Substitutions in a minibinder against a bacterial cytochrome c domain-containing protein

The target is a bacterial cytochrome c domain-containing protein, or possibly one domain of it: MDARRRTLLSVLLLCLVAPAQAETDPVARGRYLIQVSGCNDCHTAGWMESAGQVAEGQWLTGSPLGWRGPWGTTYASNLRLVAQNLGERQWLEHARREWRPPMPWFNLRRMDDGDLLAIYRYIRHLGPAGSMVPAFVPPGQAPEKPYAQFPGAN

The starting binder is: MSIDELIKWFEDSIEDMEKKIEEIKKKPDSESKKGMLAFLINALKRLKRDLELLKELKEEIEAQ

Modelled complex:
């Protein structure tokens, strides 16, 4: 007498197995990595002064602020122009250089290729904007203002 | 620059920046003062974070 109830209840209670569409978007991954790695701190003008109150359209266009120390004076490059002119392989080599202070090259060396490429793809997604930053000023030469002075510079 | 020289530089720069922040705090309030302090305070936080990561790298190298 129970055969009719079993037939009725064998209907598809488990139709909610959608394939997982929650793949990490490479552009979204790169955006996350830019933020947690702090690339905007130096590569986006006004970031530190505003505690990050900078529209995304202005991100990573570089800064005219010099970082002056015993290495000379360095400028945070316009990453959007850099990424526009490099392929993926060139980007990996570029990102892994031993940069002058205050660029924390040691943090980028810890990133695998997938994460460095996610950063590259996010920057390419932003597209080119802004202008080149000032060129490196060797030790012993005075840069134009503005610059942040660190110990040991003469 | 060796890792030890870089660590020394971070330590010296942190100490110098802490002194600068305290000097600027003594000035009369102004929009210029607020902007300089916001920059220096956030730059100091960044230097401290990067120093800790650099010390971790040194430990990893020495453990090999």
């Amino acid at each position: 007498m129970d055969a009719r109830r079993r037939t009725l209840l064998s209907v598809l209670l488990l139709c909610l197995v959608a394939p997982a569409q929650a793949e990490t978007d490479p552009v979204a991954r790169g955006r996350y990595l830019i933020q947690v790695s702090g690339c905007n701190d130096c590569h986006t003008a006004g970031w530190m002064e505003s505690a990050g109150q900078v529209a995304e359209g202005q991100w990573l266009t570089g800064s005219p602020l010099g970082w002056r120390g015993p290495w000379g004076t360095t400028y945070a490059s316009n990453l959007r122009l850099v990424a526009q002119n490099l392929g993926e392989r060139q980007w990996l080599e570029h990102a892994r250089r031993e940069w002058r202070p205050p660029m924390p090259w040691f943090n980028l060396r810890r990133m695998d290729d997938g994460d460095l490429l996610a950063i590259y793809r996010y920057i390419r997604h932003l597209g080119p904007a802004g202008s080149m930053v000032p060129a490196f000023v060797p030790p012993g030469q005075a840069p134009e203002k503005p610059y942040a002075q660190f110990p040991g510079a003469n | 620059m060796s890792i030890d020289e870089l660590i020394k530089w971070f330590e010296d720069s942190i100490e110098d920046m802490e002194k600068k922040i305290e000097e600027i705090k003594k000035k009369p309030d102004s929009e210029s003062k607020k902007g300089m302090l916001a920059f220096l305070i956030n730059a100091l936080k960044r230097l401290k974070r990067d120093l800790e990561l650099l010390k971790e790298l040194k430990e990893e190298i020495e453990a090999q």

Nothing here comes from an assay; every structure and every effect on binding is a model's prediction.

1. Does the binder's F39→K variant lose affinity for the target? Yes, predicted affinity falls sharply. In the starting design, F39 projects from the binder's second helix onto target M48, E49, L65 and W67, a largely nonpolar patch. With lysine there, the binder cannot be placed with confidence. A flexible, charged chain is probably a poor replacement for a flat ring in such surroundings. The starting design remains the current lead.

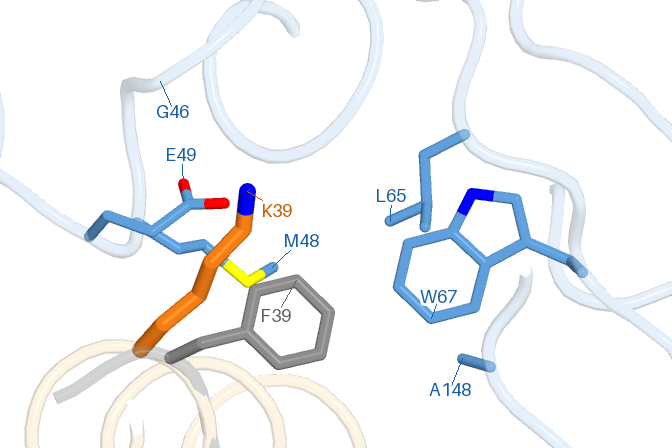
F39→K laid onto the earlier pose near target M48, E49, L65 and W67, with the old side chain gray, the new one orange and target residues blue. Here and below, any dashes link polar atoms that lie close in one sampled model; only those that persist from model to model count as bonds in the text.

2. What would you expect A38→Y + L54→F to do to the strength of binding? Probably weaken it greatly, according to the model. Both positions lie in the second helix, where A38 rests against target E49 and L54 against target F106. The variant has no reliable placement. Either larger side chain might crowd the interface, but we cannot tell which substitution is responsible, and neither is kept.

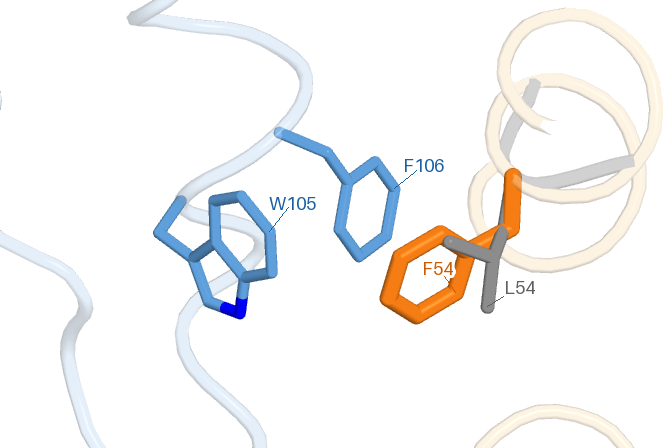
L54→F laid onto the earlier pose, beside target W105 and F106.

3. Can you tell me whether A43→I improves affinity? No, predicted affinity is steady. This second-helix alanine touches target M48, and isoleucine keeps that contact while reaching target W67. Meanwhile, binder M17 loses its contact with target F150. There seems to be room for a larger hydrophobic group, though the gain and loss may cancel. We keep alanine.

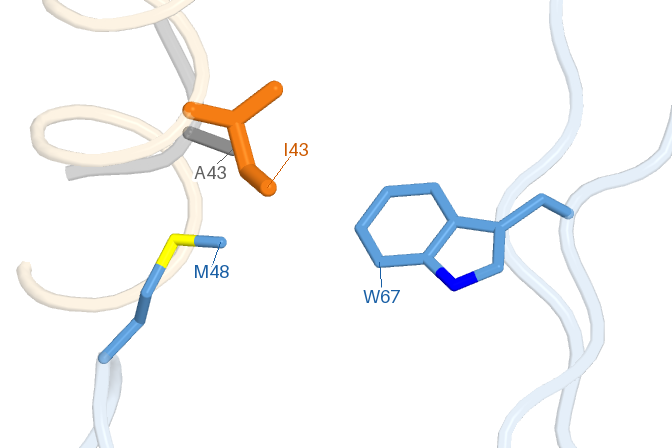
A43→I with target M48 and W67.

4. What does R49→T + L57→Q do to binding? It weakens predicted binding severely. On the second helix, R49 donates a hydrogen bond to the backbone of target V36, while L57 only grazes target F106 and R110. No dependable complex emerges for the variant. Threonine may be too short to reach that backbone, and glutamine changes a nonpolar position to a polar one, but the effects cannot be separated. Both are set aside.

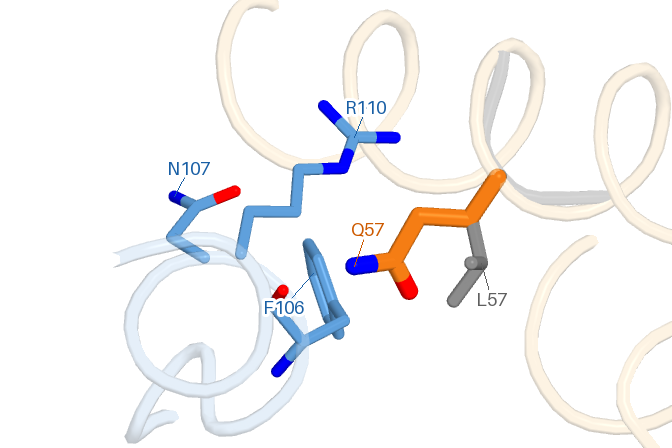
L57→Q laid onto the earlier pose, near target F106, N107 and R110.

5. How would L53→N change the interaction with the target? The model says it would strengthen it. Leucine at this second-helix position merely brushes target F106, N107 and R110. Asparagine settles against F106 and forms a hydrogen bond with N107. The likely lesson is that a compact amide, facing another amide, can do more than a hydrocarbon chain with little to lean on. N53 becomes part of the current lead.

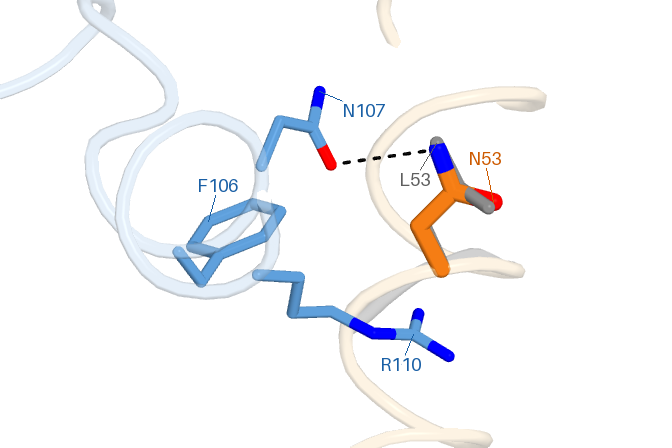
L53→N with target F106, N107 and R110.

6. Does the N53→W variant lose affinity? Yes, the computed loss is large. Tryptophan lies against target N107 and R110, but the hydrogen bond and the F106 contact are gone, and the binder shifts. Its M1 now reaches target W71 and P101, and its L6 reaches P101, while its W9, S13 and D16 come away from target P101, F150 and P151, respectively. The bulky ring appears to disturb even the first helix. Asparagine stays.

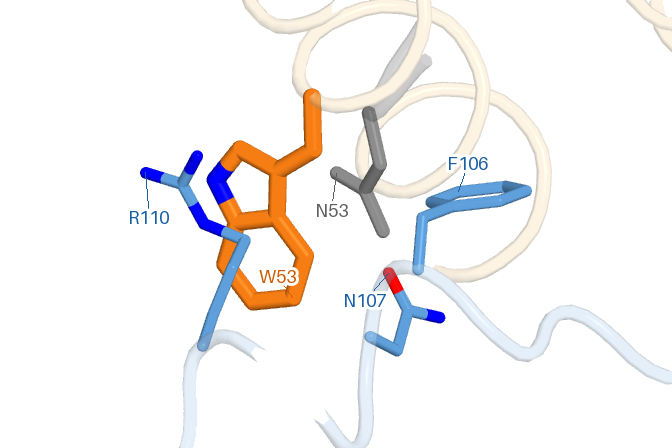
N53→W with target F106, N107 and R110.

7. What, if anything, would you expect from F39→N? Much weaker binding is predicted. In the current lead, the F39 ring contacts target M48, E49, L65, W67 and A148; with asparagine, the model finds no convincing arrangement. The amide that suits binder position 53 is presumably too small and polar to cover this greasy surface, so we retain phenylalanine.

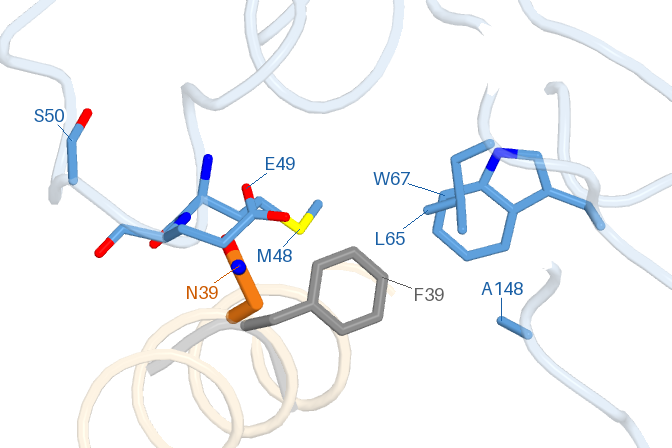
F39→N laid onto the earlier pose, among target M48, E49, L65, W67 and A148.

8. Would you say that F39→L improves affinity? No, predicted affinity drops steeply. Leucine keeps target M48 but trades E49, L65, W67 and A148 for W47 and A51 as the binder moves. Binder M1 gains target W71, and binder R46 gains packing against target S37 and G38, yet the first helix loses contacts with target P101, F150 and P151. Hydrophobicity alone seems insufficient here; the reach and flat face of the ring probably matter too. F39 stays.

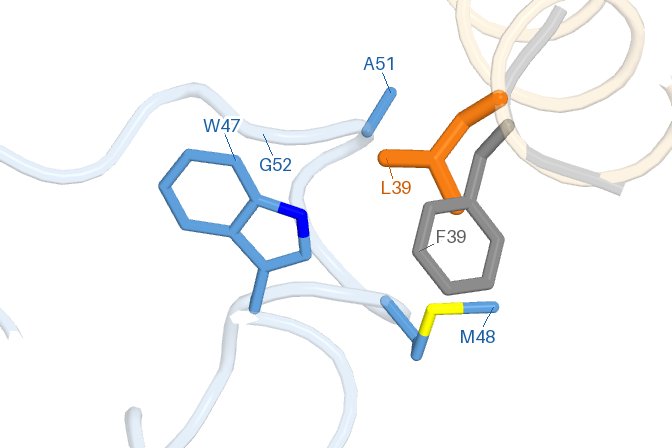
F39→L with target W47, M48 and A51, the old binder laid onto the variant's pose.

9. What does D50→V do to binding? It greatly weakens modelled binding. From the second helix, D50 sits against target P104 and F106 and accepts a hydrogen bond from target N107. The valine variant cannot be positioned reliably. Its side chain has no way to make that bond, and its branching near the backbone is unfavorable in a helix; either could contribute. The aspartate is retained.

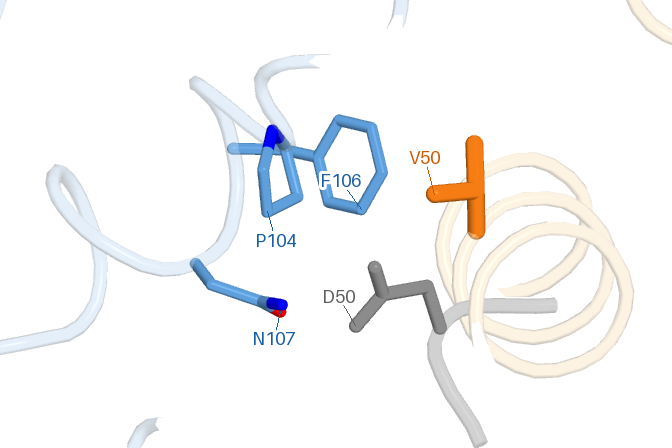
D50→V with target P104, F106 and N107.

10. How would G35→K change the interaction? It is predicted to strengthen it. Glycine and lysine alike make only glancing contact with target E49, so the local contacts do not explain the gain. Elsewhere, binder W9 picks up target P70 and binder L57 picks up target W105. Replacing a flexible glycine may steady the second helix, and a positive charge may suit the nearby glutamate, but both ideas are inferences. K35 joins the current lead.

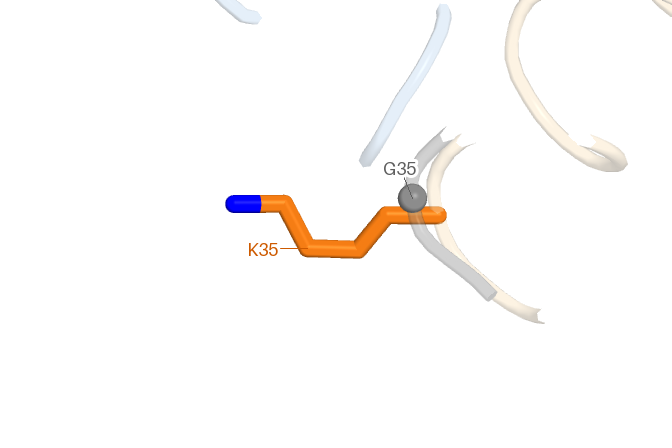
G35→K, with no target residue near enough to be drawn.

11. Does the K20→H + L57→T variant lose affinity? No, affinity is preserved in the prediction. In the first helix, K20 makes a hydrogen bond to the backbone of target Q149, whereas histidine finds no lasting partner. Binder position 57 exchanges target W105 for F106, and binder R49 gains a salt bridge with target D41. The lost hydrogen bond may be dispensable, or the other changes may make up for it. Neither substitution is carried forward.

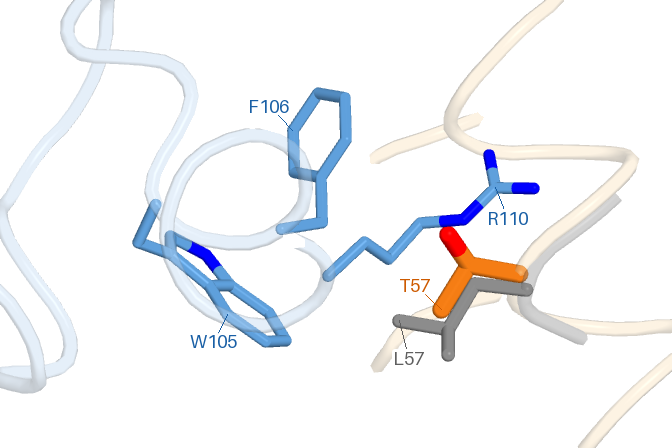
L57→T with target W105, F106 and R110.

12. What would you expect F39→K to do now that the current lead carries N53 and K35? Once more, the model expects far weaker binding. This time there is a structure to inspect: lysine touches target M48 and A51, leaving E49, L65 and W67. Binder D12 gains target P151, but binder W9, S13 and D16 lose target P70, F150 and P151, respectively. This suggests that the ring helps seat the whole binder, and we keep it.

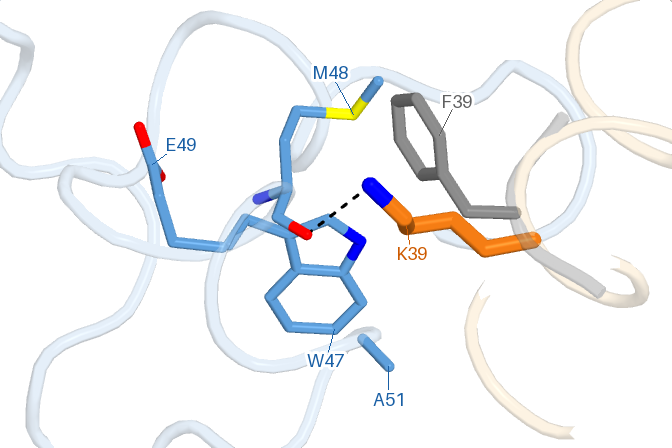
F39→K with target W47, M48, E49 and A51, the old binder laid onto the variant's pose.

13. Can you tell me whether E60→D improves affinity? No, computed affinity is about the same. Near the end of the second helix, either acid forms a salt bridge with target R110, whose long side chain can presumably adjust to the shorter aspartate. Binder W9 loses target P70 without evident cost. The current lead keeps glutamate.

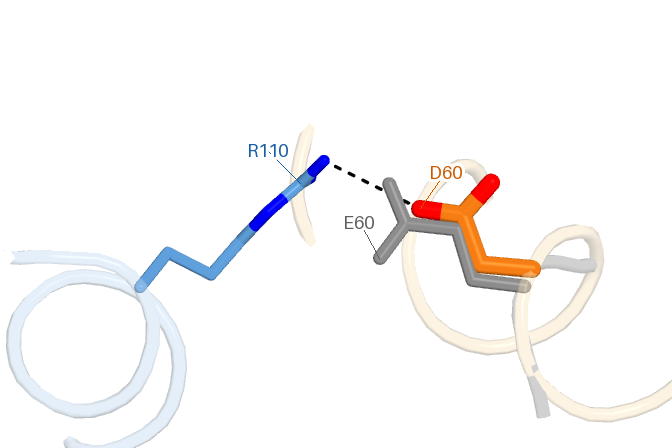
E60→D with target R110.

14. What does A38→R + E60→L do to binding? Nothing notable; predicted binding holds steady. Where alanine simply touches target E49, arginine forms a hydrogen bond to its backbone and stretches along target E49, S50 and A51. Leucine, however, gives up the salt bridge to target R110 and makes no stable contact in return. A gain may offset a loss, or both may matter little. We adopt neither.

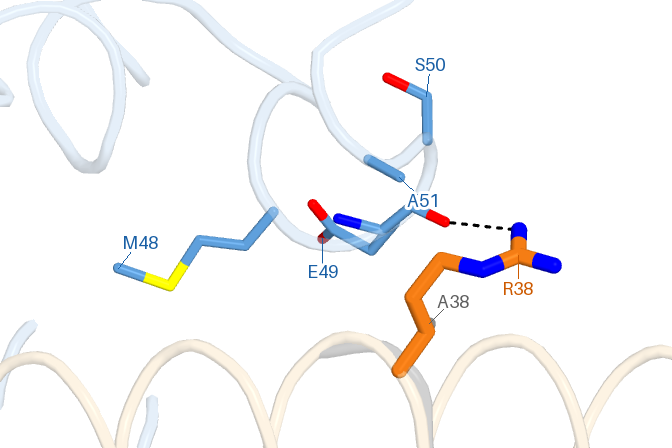
A38→R with target M48, E49, S50 and A51.

15. How would L47→F + L57→F change the interaction? In the model, it would strengthen it. Within the second helix, L47 scarcely reaches target F150, whereas F47 fits against target W67, P102 and F150. L57 contacts target W105, and F57 extends this to F106, R109 and R110. Binder L6, F39 and R46 also gain target P101, A148 and M48, respectively. The rings probably fill space that the leucines leave open, beside aromatic, proline and arginine side chains that welcome a flat face. Neither can be credited alone, and both enter the current lead.

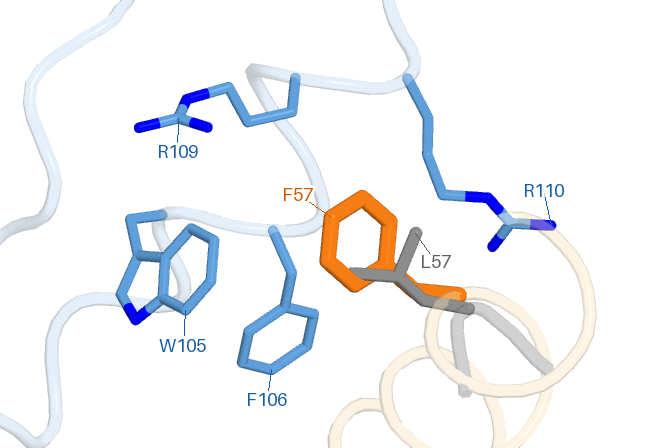
L57→F with target W105, F106, R109 and R110.

16. Does the D16→A variant lose affinity? No, predicted affinity is maintained. Both residues lean from the first helix onto target P151, a contact that apparently needs no charge. Binder K20 loses its hydrogen bond to the backbone of target Q149, and binder F39 loses target A148, which suggests that these contacts are secondary. With no improvement, D16 remains.

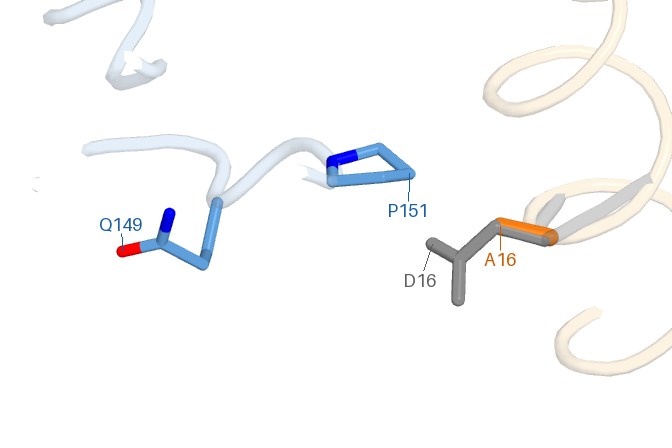
D16→A with target Q149 and P151.

17. What would you expect F47→Y to do to the strength of binding? Probably nothing, the model says. Tyrosine meets target W67, P102 and F150 just as phenylalanine does. The shared ring seems to supply the packing, while the hydroxyl is accommodated without adding a hydrogen bond to the target. We stay with F47.

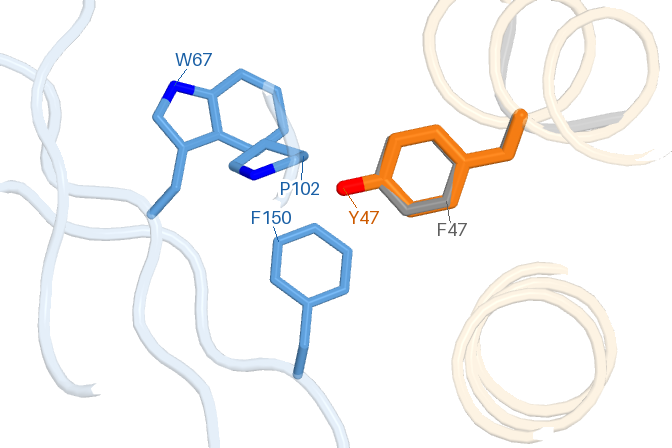
F47→Y with target W67, P102 and F150.

18. Would you say that F57→Y improves affinity? No, modelled affinity is essentially unchanged. Either ring lies against target W105, F106, R109 and R110, and a new contact between binder L6 and target W105 brings no clear benefit. This partly polar patch appears to tolerate a hydroxyl without rewarding it, so F57 is retained.

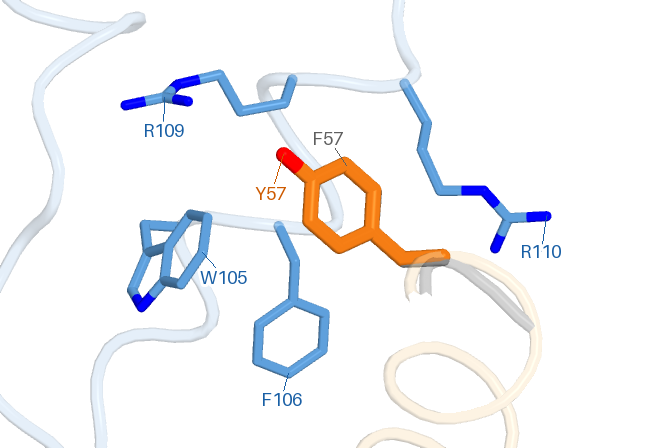
F57→Y with target W105, F106, R109 and R110.

19. What does A38→S do to binding? Very little; predicted binding stays level. Serine preserves alanine's contact with target E49 and adds hydrogen bonds to the backbone of target M48 and E49. Such bonds may merely replace those the same groups would make with water, so a new contact need not be an advantage. Alanine stays.

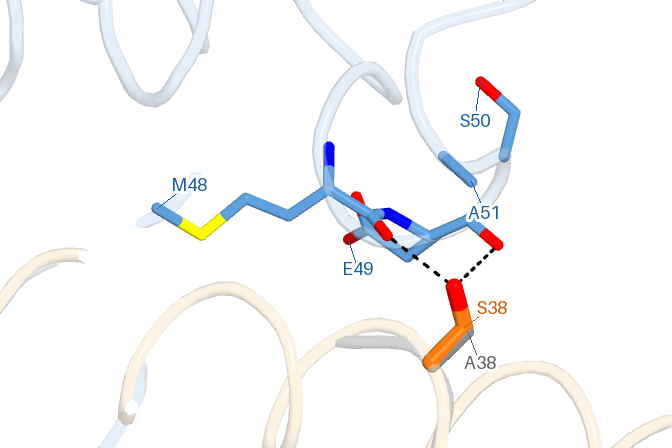
A38→S with target M48, E49, S50 and A51.

The best design of the series carries G35→K + L47→F + L53→N + L57→F. Its interface is modelled with confidence, and it is predicted to bind far better than the starting design: MSIDELIKWFEDSIEDMEKKIEEIKKKPDSESKKKMLAFLINALKRFKRDLENLKEFKEEIEAQ

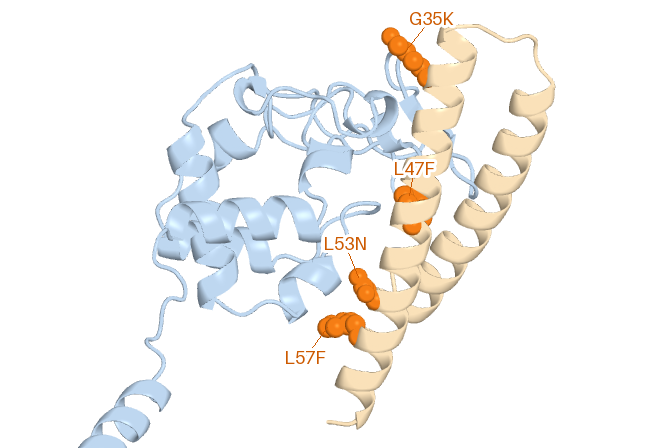
The whole final complex, with the target pale blue, the binder pale orange and the side chains that differ from the start shown as orange spheres.

So what does this target want from a binder? The predictions favor aromatic packing from the second helix. The clearest case is phenylalanine at binder position 39, over target M48, L65 and W67. Rings at binder positions 47 and 57 are favored as a pair, the former facing target W67, P102 and F150 and the latter target W105, F106, R109 and R110; tyrosine can stand in at either one. Between them, the predictions favor short polar side chains, binder D50 and N53, which lie against target F106 and form hydrogen bonds with target N107. Lysine is preferred to glycine at binder position 35, for reasons that remain uncertain.

Binder W9, among the target's prolines and aromatic rings, and binder R46, paired with target D41, also belong to the modelled interface, although no step tests them. Binder positions 16, 20, 38, 43 and 60 accept some substitutions with little predicted effect, in certain cases only tested in pairs. What the predictions disfavor is lysine, asparagine or even leucine at binder position 39, valine at 50 and tryptophan at 53, along with the combinations A38→Y + L54→F and R49→T + L57→Q.